# Designing a minibinder against an AMMECR1 domain-containing protein

The target is an AMMECR1 domain-containing protein from Nitrospinota.

Target sequence: MRMETHPYVKLAIQAVRHFLAEGKPLACPSPIPDGMDRQSGAFVSIKKKKNLELRGCIGTVTPNQDNLANEIIHNAVSAATRDPRFKAITSNELKSLQFSVDVLTPLEPIDSADQLNPQRYGLSVKYKGMQGILLPDLEGIDTVQRQIDLCLKKGDIPKNAPYEMHRFEVERYH

Starting binder sequence: MTKKEKLLLGMVLDMAVNGNDNGDIYAGILSENEDEEAALYGKAKKAYKEYRKKHSREELEKMFEEYKKQ

A model of the two together, with the target as the first chain:
């Protein structure tokens, strides 16, 4: 039994296992588990245990669900089955994978690049309905300018546009 | 179809079927150029709404299911 796996991660794994077996989303646990009766954005990341290669990663920056348990459930299934970079995960594959869950703070508007730190803060840039987002502490993204440039590319936002910036932090669970 | 064109199609189909407001992360296909992957993502975010106009939801879902089998 894996006593050290965080409950958020256990829920993500359970959600994927259930979906792959039943073809339907796992119902929100009742009662809602401790710490999950709140709304928050969340990302679920899945990597191969063998070599730590990314196998899927999808999430939400602003909450789409009524509570964090449902946010994790839906995003775990999305990361496992919808990430266009990878084939959908199969039931037999699941035991060779490791999961992590990022829980996000609310987006906070900023007006200067001096308020960023790529290791500490994620970034959202937005312009006229276009948005690009990067989580904090990503390998290879080590400068504020690099973080901004990639966010703008992800949102297809001109670098000279009067785009808005918001920052956020994550708590990463294993 | 090239790897780049295939990935772009997958991104467009996912966004057309499921929306794109919150389906975002830096976790690229392992390549030397993260800029290329970010650009593909941005291109898909611009294009998926036209795909919704051209195709029914049922067609898009079928196309994405076929994509995921590859």
């Amino acid at each position: 039994m894996r006593m050290e796996t965080h409950p958020y991660v256990k829920l993500a794994i359970q959600a994927v296992r259930h979906f792959l077996a039943e073809g339907k989303p796992l119902a929100c646990p009742s009662p809602i588990p401790d710490g999950m009766d709140r709304q928050s954005g969340a990302f679920v990341s899945i990597k191969k245990k063998k070599n730590l290669e990314l196998r899927g990663c999808i999430g939400t920056v602003t909450p789409n669900q009524d509570n964090l348990a449902n946010e994790i459930i839906h995003n775990a299934v999305s990361a496992a089955t919808r990430d266009p970079r990878f084939k959908a995960i199969t039931s037999n594959e699941l035991k060779s994978l490791q999961f992590s869950v990022d829980v996000l703070t609310p987006l906070e508007p900023i007006d200067s690049a001096d308020q960023l730190n790529p290791q500490r803060y994620g970034l959202s840039v937005k312009y006229k309905g276009m948005q690009g987002i990067l989580l904090p502490d990503l390998e290879g993204i080590d400068t504020v300018q690099r973080q901004i440039d990639l966010c703008l590319k992800k949102g297809d936002i001109p670098k000279n546009a009067p785009y808005e910036m918001h920052r956020f932090e994550v708590e990463r669970y294993h | 179809m090239t790897k780049k064109e295939k990935l772009l199609l997958g991104m467009v189909l996912d966004m057309a079927v499921n929306g794109n407001d919150n389906g975002d992360i830096y976790a690229g296909i392992l390549s030397e150029n993260e800029d290329e992957e970010a650009a593909l993502y941005g291109k898909a975010k611009k294009a998926y709404k036209e795909y919704r106009k051209k195709h029914s939801r049922e067609e898009l879902e079928k196309m994405f299911e076929e994509y995921k089998k590859q």

All structures and binding effects here are model predictions, so experiments might show something different.

## Candidate 1: A27Q+E34G+G42R

The predicted effect of A27Q+E34G+G42R is strongly negative. In the binder's helix 2, E34 forms a salt bridge with target R146, and G42 shares a backbone hydrogen bond with target K154. Loop residue A27 grazes target C57 and R85. The variant cannot be placed reliably, so a lost charge pair or crowding by arginine are only possible explanations.

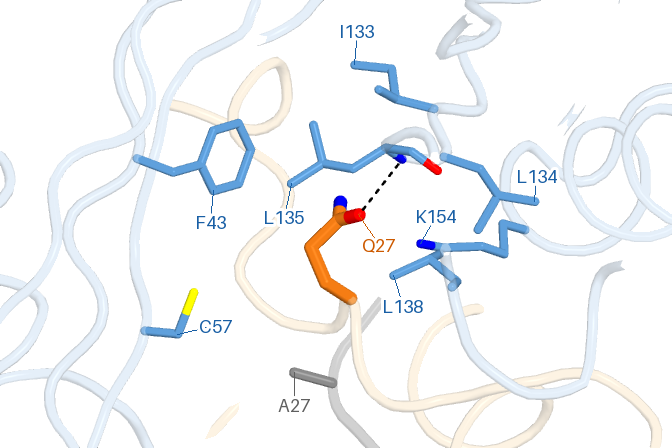
A27Q, with the old side chain gray, the new one orange, and target residues including F43, C57 and I133 blue. These views use one predicted model apiece and draw its polar contacts as dashes; only those that persist from model to model count as bonds in the text.

## Candidate 2: I29E+E34Y

I29E+E34Y scores above the starting design and becomes the parent sequence. In the binder loop, I29 only brushes target R85. Glutamate pairs with target K47, lies against L54, C57 and L138, and makes a backbone hydrogen bond to R85. Binder Y34 trades the salt bridge for a hydrogen bond to the target E139 backbone and packing against G140, I141 and L150. Either substitution could supply the gain.

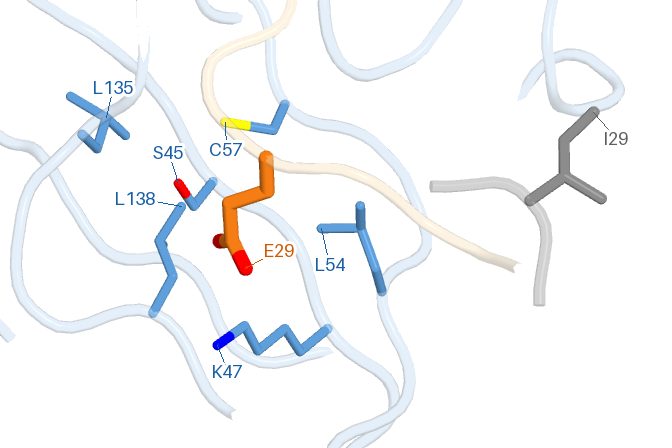
I29E near target K47, L54, C57 and L138, with the old binder overlaid on the new pose.

## Candidate 3: A27L+E29S+A39K+K68D

A27L+E29S+A39K+K68D is computed to be unfavorable. Binder S29 loses the salt bridge to target K47 and most nearby packing, probably because serine is too short. Binder L27 lacks alanine's backbone hydrogen bond to target K154, while position 39 remains marginal. In helix 3, K68D removes a positive charge near target R82 but forms no stable contact.

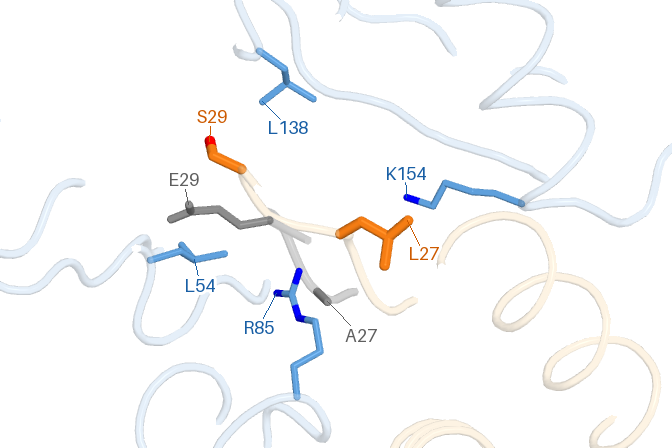
E29S and A27L with target L54, R85, L138 and K154, the old binder superposed on the new pose.

## Candidate 4: V17Q+G28I

V17Q+G28I scores below the parent sequence. Binder Q17, in helix 1, gains packing against target R82. In the loop, I28 rests against target C57 but loses glycine's backbone hydrogen bonds with C57 and L135. A branched side chain may keep the backbone from approaching closely enough.

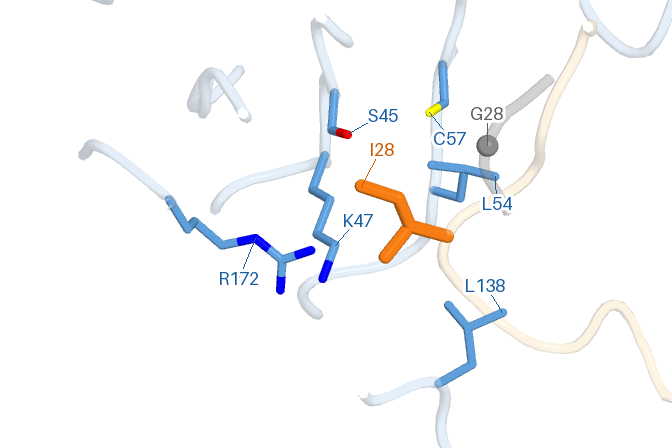
G28I near target K47, L54 and C57, with the old binder overlaid on the new pose.

## Candidate 5: V17E+D24Y+L30Q

With V17E+D24Y+L30Q, the design is less likely to bind, by the model. Two marginal binder positions gain contacts: E17 pairs with target R82, and loop residue Y24 meets target I58. However, L30Q gives up the loop's packing against target L134, L150 and K154, and the binder shifts. Polar glutamine plausibly suits that surface less than leucine does.

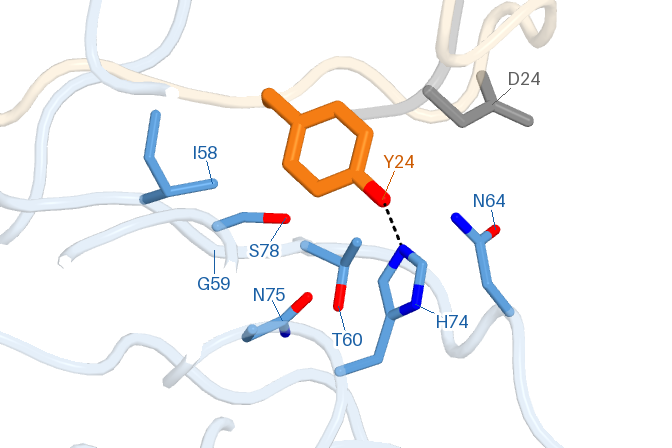
D24Y near target I58, G59 and T60, with the old binder superposed on the new pose.

## Candidate 6: I25M+Y26R+D35P

I25M+Y26R+D35P is computed to be strongly unfavorable. In the parent loop, I25 makes only glancing contacts, but Y26 lies against target F43 and I133 and hydrogen-bonds to the G59 backbone. Binder D35 forms salt bridges with target R146 and K153. No reliable pose emerges for the variant; losing the ring, losing the charge or putting proline in helix 2 could each contribute.

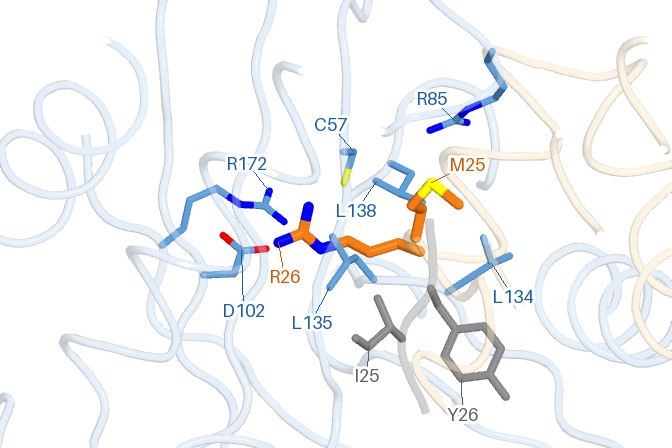
Y26R and I25M with target C57, R85 and L135, the variant overlaid on the earlier design's pose.

## Candidate 7: D14F+I25P+E29L

The predicted effect of D14F+I25P+E29L is positive, and all three substitutions carry forward. In helix 1, F14 keeps aspartate's contact with target P84 and adds I58 and R82. Binder P25 also settles against target I58. Binder L29 gives up the salt bridge but packs against target K47 and L54, suggesting that position 29 does not need a charge.

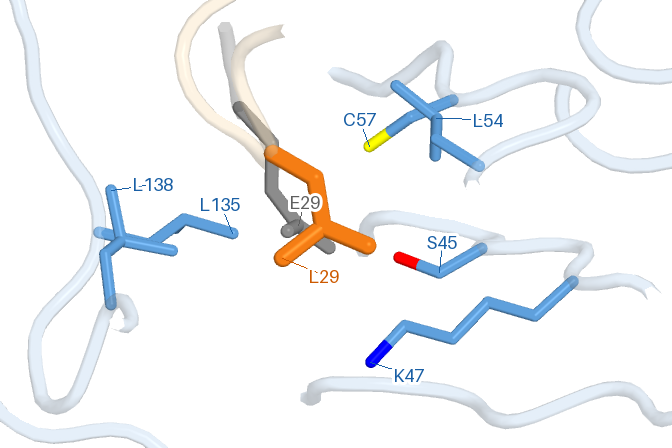
E29L among target K47, L54, C57 and L138.

## Candidate 8: A27W+L29F+E61T+F64D

A27W+L29F+E61T+F64D scores below the new parent sequence. Binder W27 loses alanine's packing against target F43 and I133, and binder F29 loses leucine's against target K47 and L54, so these rings may be too bulky. In helix 3, E61T removes a salt bridge to target R82, while F64D replaces packing against that arginine with a salt bridge.

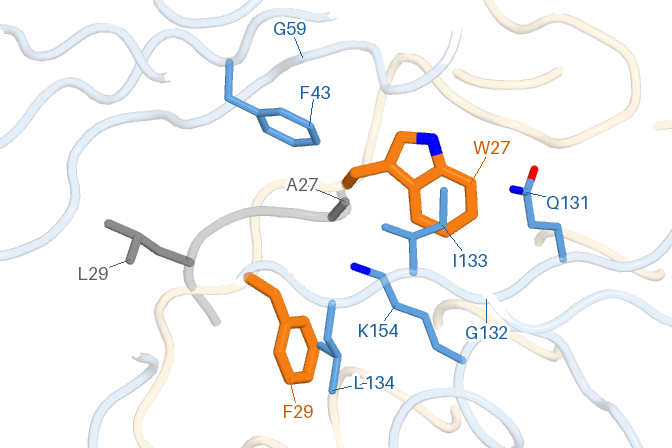
A27W and L29F with target F43, I133 and K154.

## Candidate 9: A38Q+Y67V

A38Q+Y67V makes binding much less likely, by the model. In helix 2, A38 sits against target K153 and K154, whereas glutamine keeps only K154. In helix 3, Y67 covers target P84 and hydrogen-bonds to its backbone. Valine, shorter and without a hydroxyl, does neither. That loss is a plausible cause, though the substitutions are not tested separately.

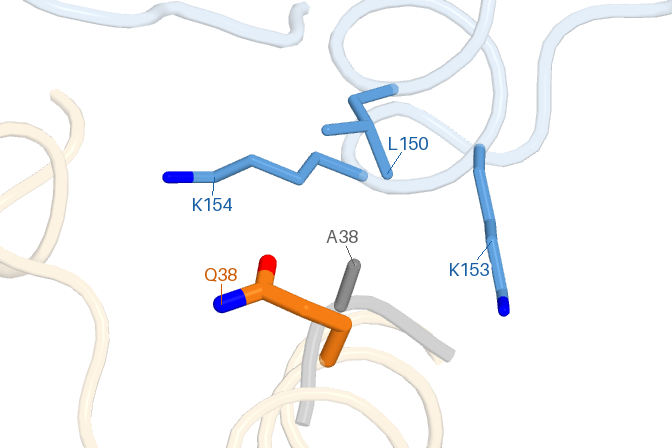
A38Q beside target L150, K153 and K154.

## Candidate 10: L29I+L30G+Y34E+A38L

For L29I+L30G+Y34E+A38L, the predicted effect is negative. Binder L38 adds contact with target L150, but the other positions lose ground. Binder I29 only skims leucine's site, G30 no longer reaches target L134, and E34 keeps none of tyrosine's contacts. The lost packing probably outweighs the gain.

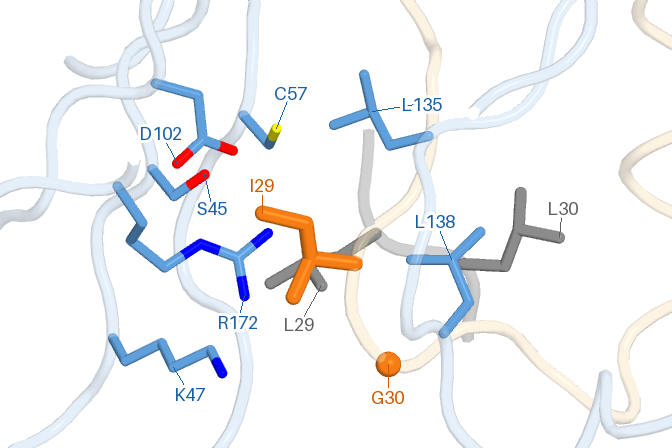
L29I and L30G with target K47, C57, L135 and L138.

## Candidate 11: M11L+N22D+K68M

M11L+N22D+K68M is computed to be favorable and joins the parent sequence. In helix 1, L11 fits more closely than methionine against target P84. In the loop, N22D loses a hydrogen bond to target N64. Binder M68 exchanges lysine's hydrogen bonds to the target backbone for packing along target R82, D83 and P84. A neutral chain may be a better neighbor for that arginine.

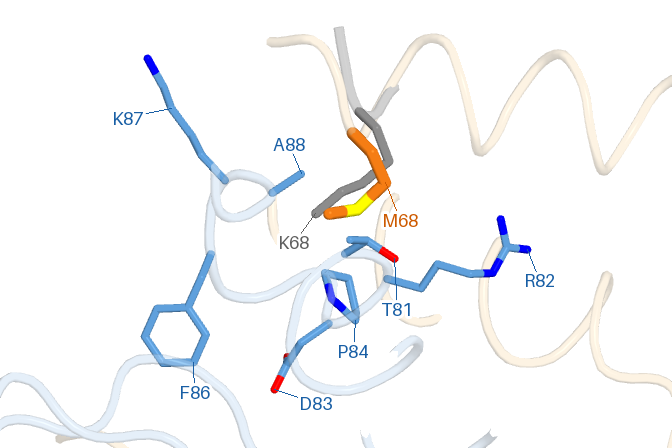
K68M beside target R82, D83, P84 and F86.

## Candidate 12: N20Q+D21N+K46W

N20Q+D21N+K46W scores below the parent sequence. Binder loop positions 20 and 21 make little or no contact before or after. In helix 2, K46 forms a salt bridge with target D156, while tryptophan merely brushes target M130. The lost charge pair is a likely contributor, although binder Y26 and L29 also lose contacts.

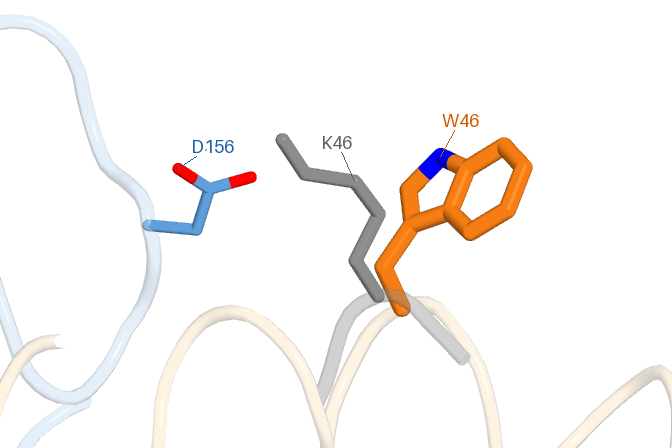
K46W with target D156.

## Candidate 13: D24S+A38H+G42H

The predicted effect of D24S+A38H+G42H is strongly negative. Binder position 24 stays peripheral, and H38 adds a hydrogen bond to the target K153 backbone. Binder H42 meets target D156 but loses glycine's backbone bond with K154. The binder shifts and sheds loop contacts, suggesting that this face of helix 2 has little spare room.

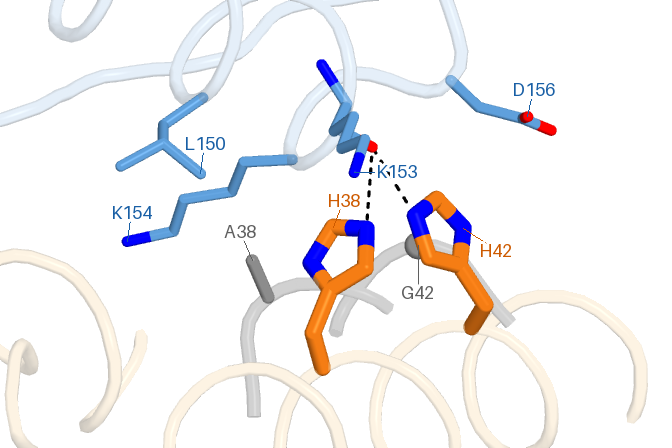
A38H and G42H with target L150, K153, K154 and D156.

## Candidate 14: D35Q+A39Y+G42L

D35Q+A39Y+G42L scores far below the parent sequence. Neutral Q35 in the binder loses the salt bridges to target R146 and K153, and binder Y39 loses alanine's contact with that lysine. Like histidine, leucine at position 42 trades the backbone bond with target K154 for contact with D156. Both charge and close fit appear to matter along helix 2.

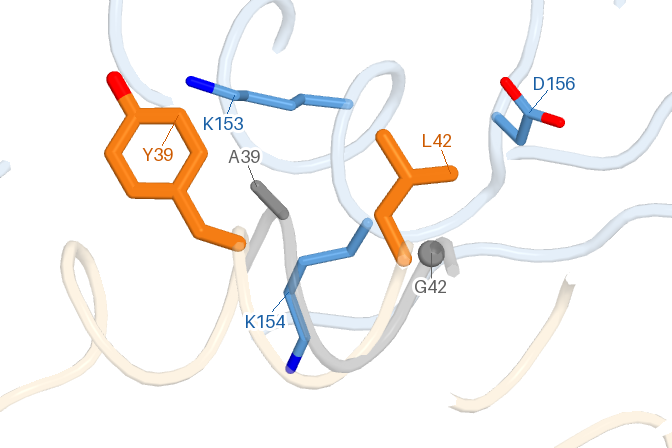
G42L and A39Y with target K153, K154 and D156.

## Candidate 15: F14Y+S31T+A39T

F14Y+S31T+A39T is computed to be unfavorable. Binder Y14 contacts target I58 and P84 as phenylalanine does, loop position 31 remains marginal, and T39 sits more loosely against target K153. Loop contacts rearrange elsewhere, but the small local changes do not clearly explain the result.

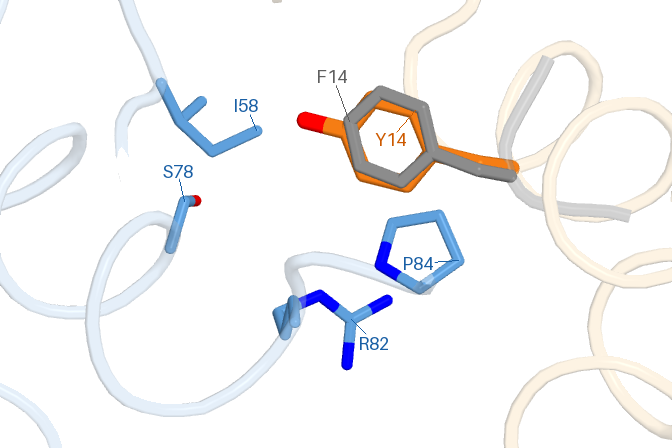
F14Y among target I58, S78, R82 and P84.

## Candidate 16: K6R+N20D+A27P+Y34P

With K6R+N20D+A27P+Y34P, the design is more likely to bind, by the model, and the substitutions are kept. Position 6, in helix 1, still has no stable contact. Previously marginal loop positions engage: D20 makes a backbone hydrogen bond to target Q131, and P27 rests against target I58. Binder P34 loses tyrosine's hydrogen bond and most of its packing, and G42 loses its bond with target K154. A better-seated loop, perhaps stiffened by P27, may compensate.

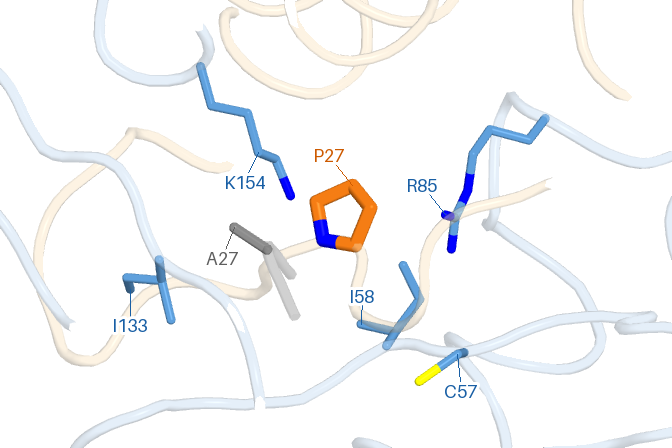
A27P with target C57, I58, R85, I133 and K154.

## The final design

Candidate 16 is the best overall and scores far above the start. It carries K6R+M11L+D14F+N20D+N22D+I25P+A27P+I29L+E34P+K68M.

Final sequence: MTKKERLLLGLVLFMAVNGDDDGDPYPGLLSENPDEEAALYGKAKKAYKEYRKKHSREELEKMFEEYMKQ

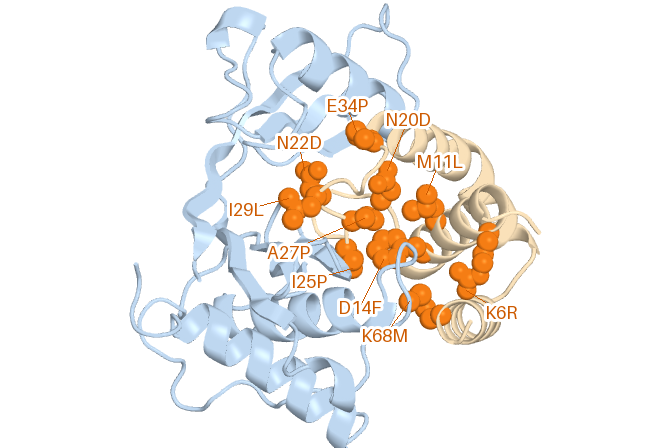
The final complex, with the target pale blue, the binder pale orange and side chains that differ from the start as orange spheres.

## What this target wants from a binder

Every substitution comes in a group, so individual preferences are inferences. In the binder loop, the predictions favor aromatic Y26 against target F43 and I133, compact P27 against target I58, and glycine at 28 for backbone pairing with target C57. Leucine suits position 29, beside target L54, C57 and L135, and position 30, beside target L134.

Along helix 2, they favor complementary charges flanking small residues: binder D35 faces target R146 and K153, binder K46 faces target D156, and A38, A39 and G42 lie between. Around target R82 and P84, they favor the binder's hydrophobic and aromatic F14, F64, Y67 and M68, with acidic E61 pairing with the arginine.

The predictions argue against enlarging binder positions 28, 38, 39 or 42, removing the charges at 35 or 46, replacing L30 with a polar or tiny residue, and giving up the rings at 26 or 67.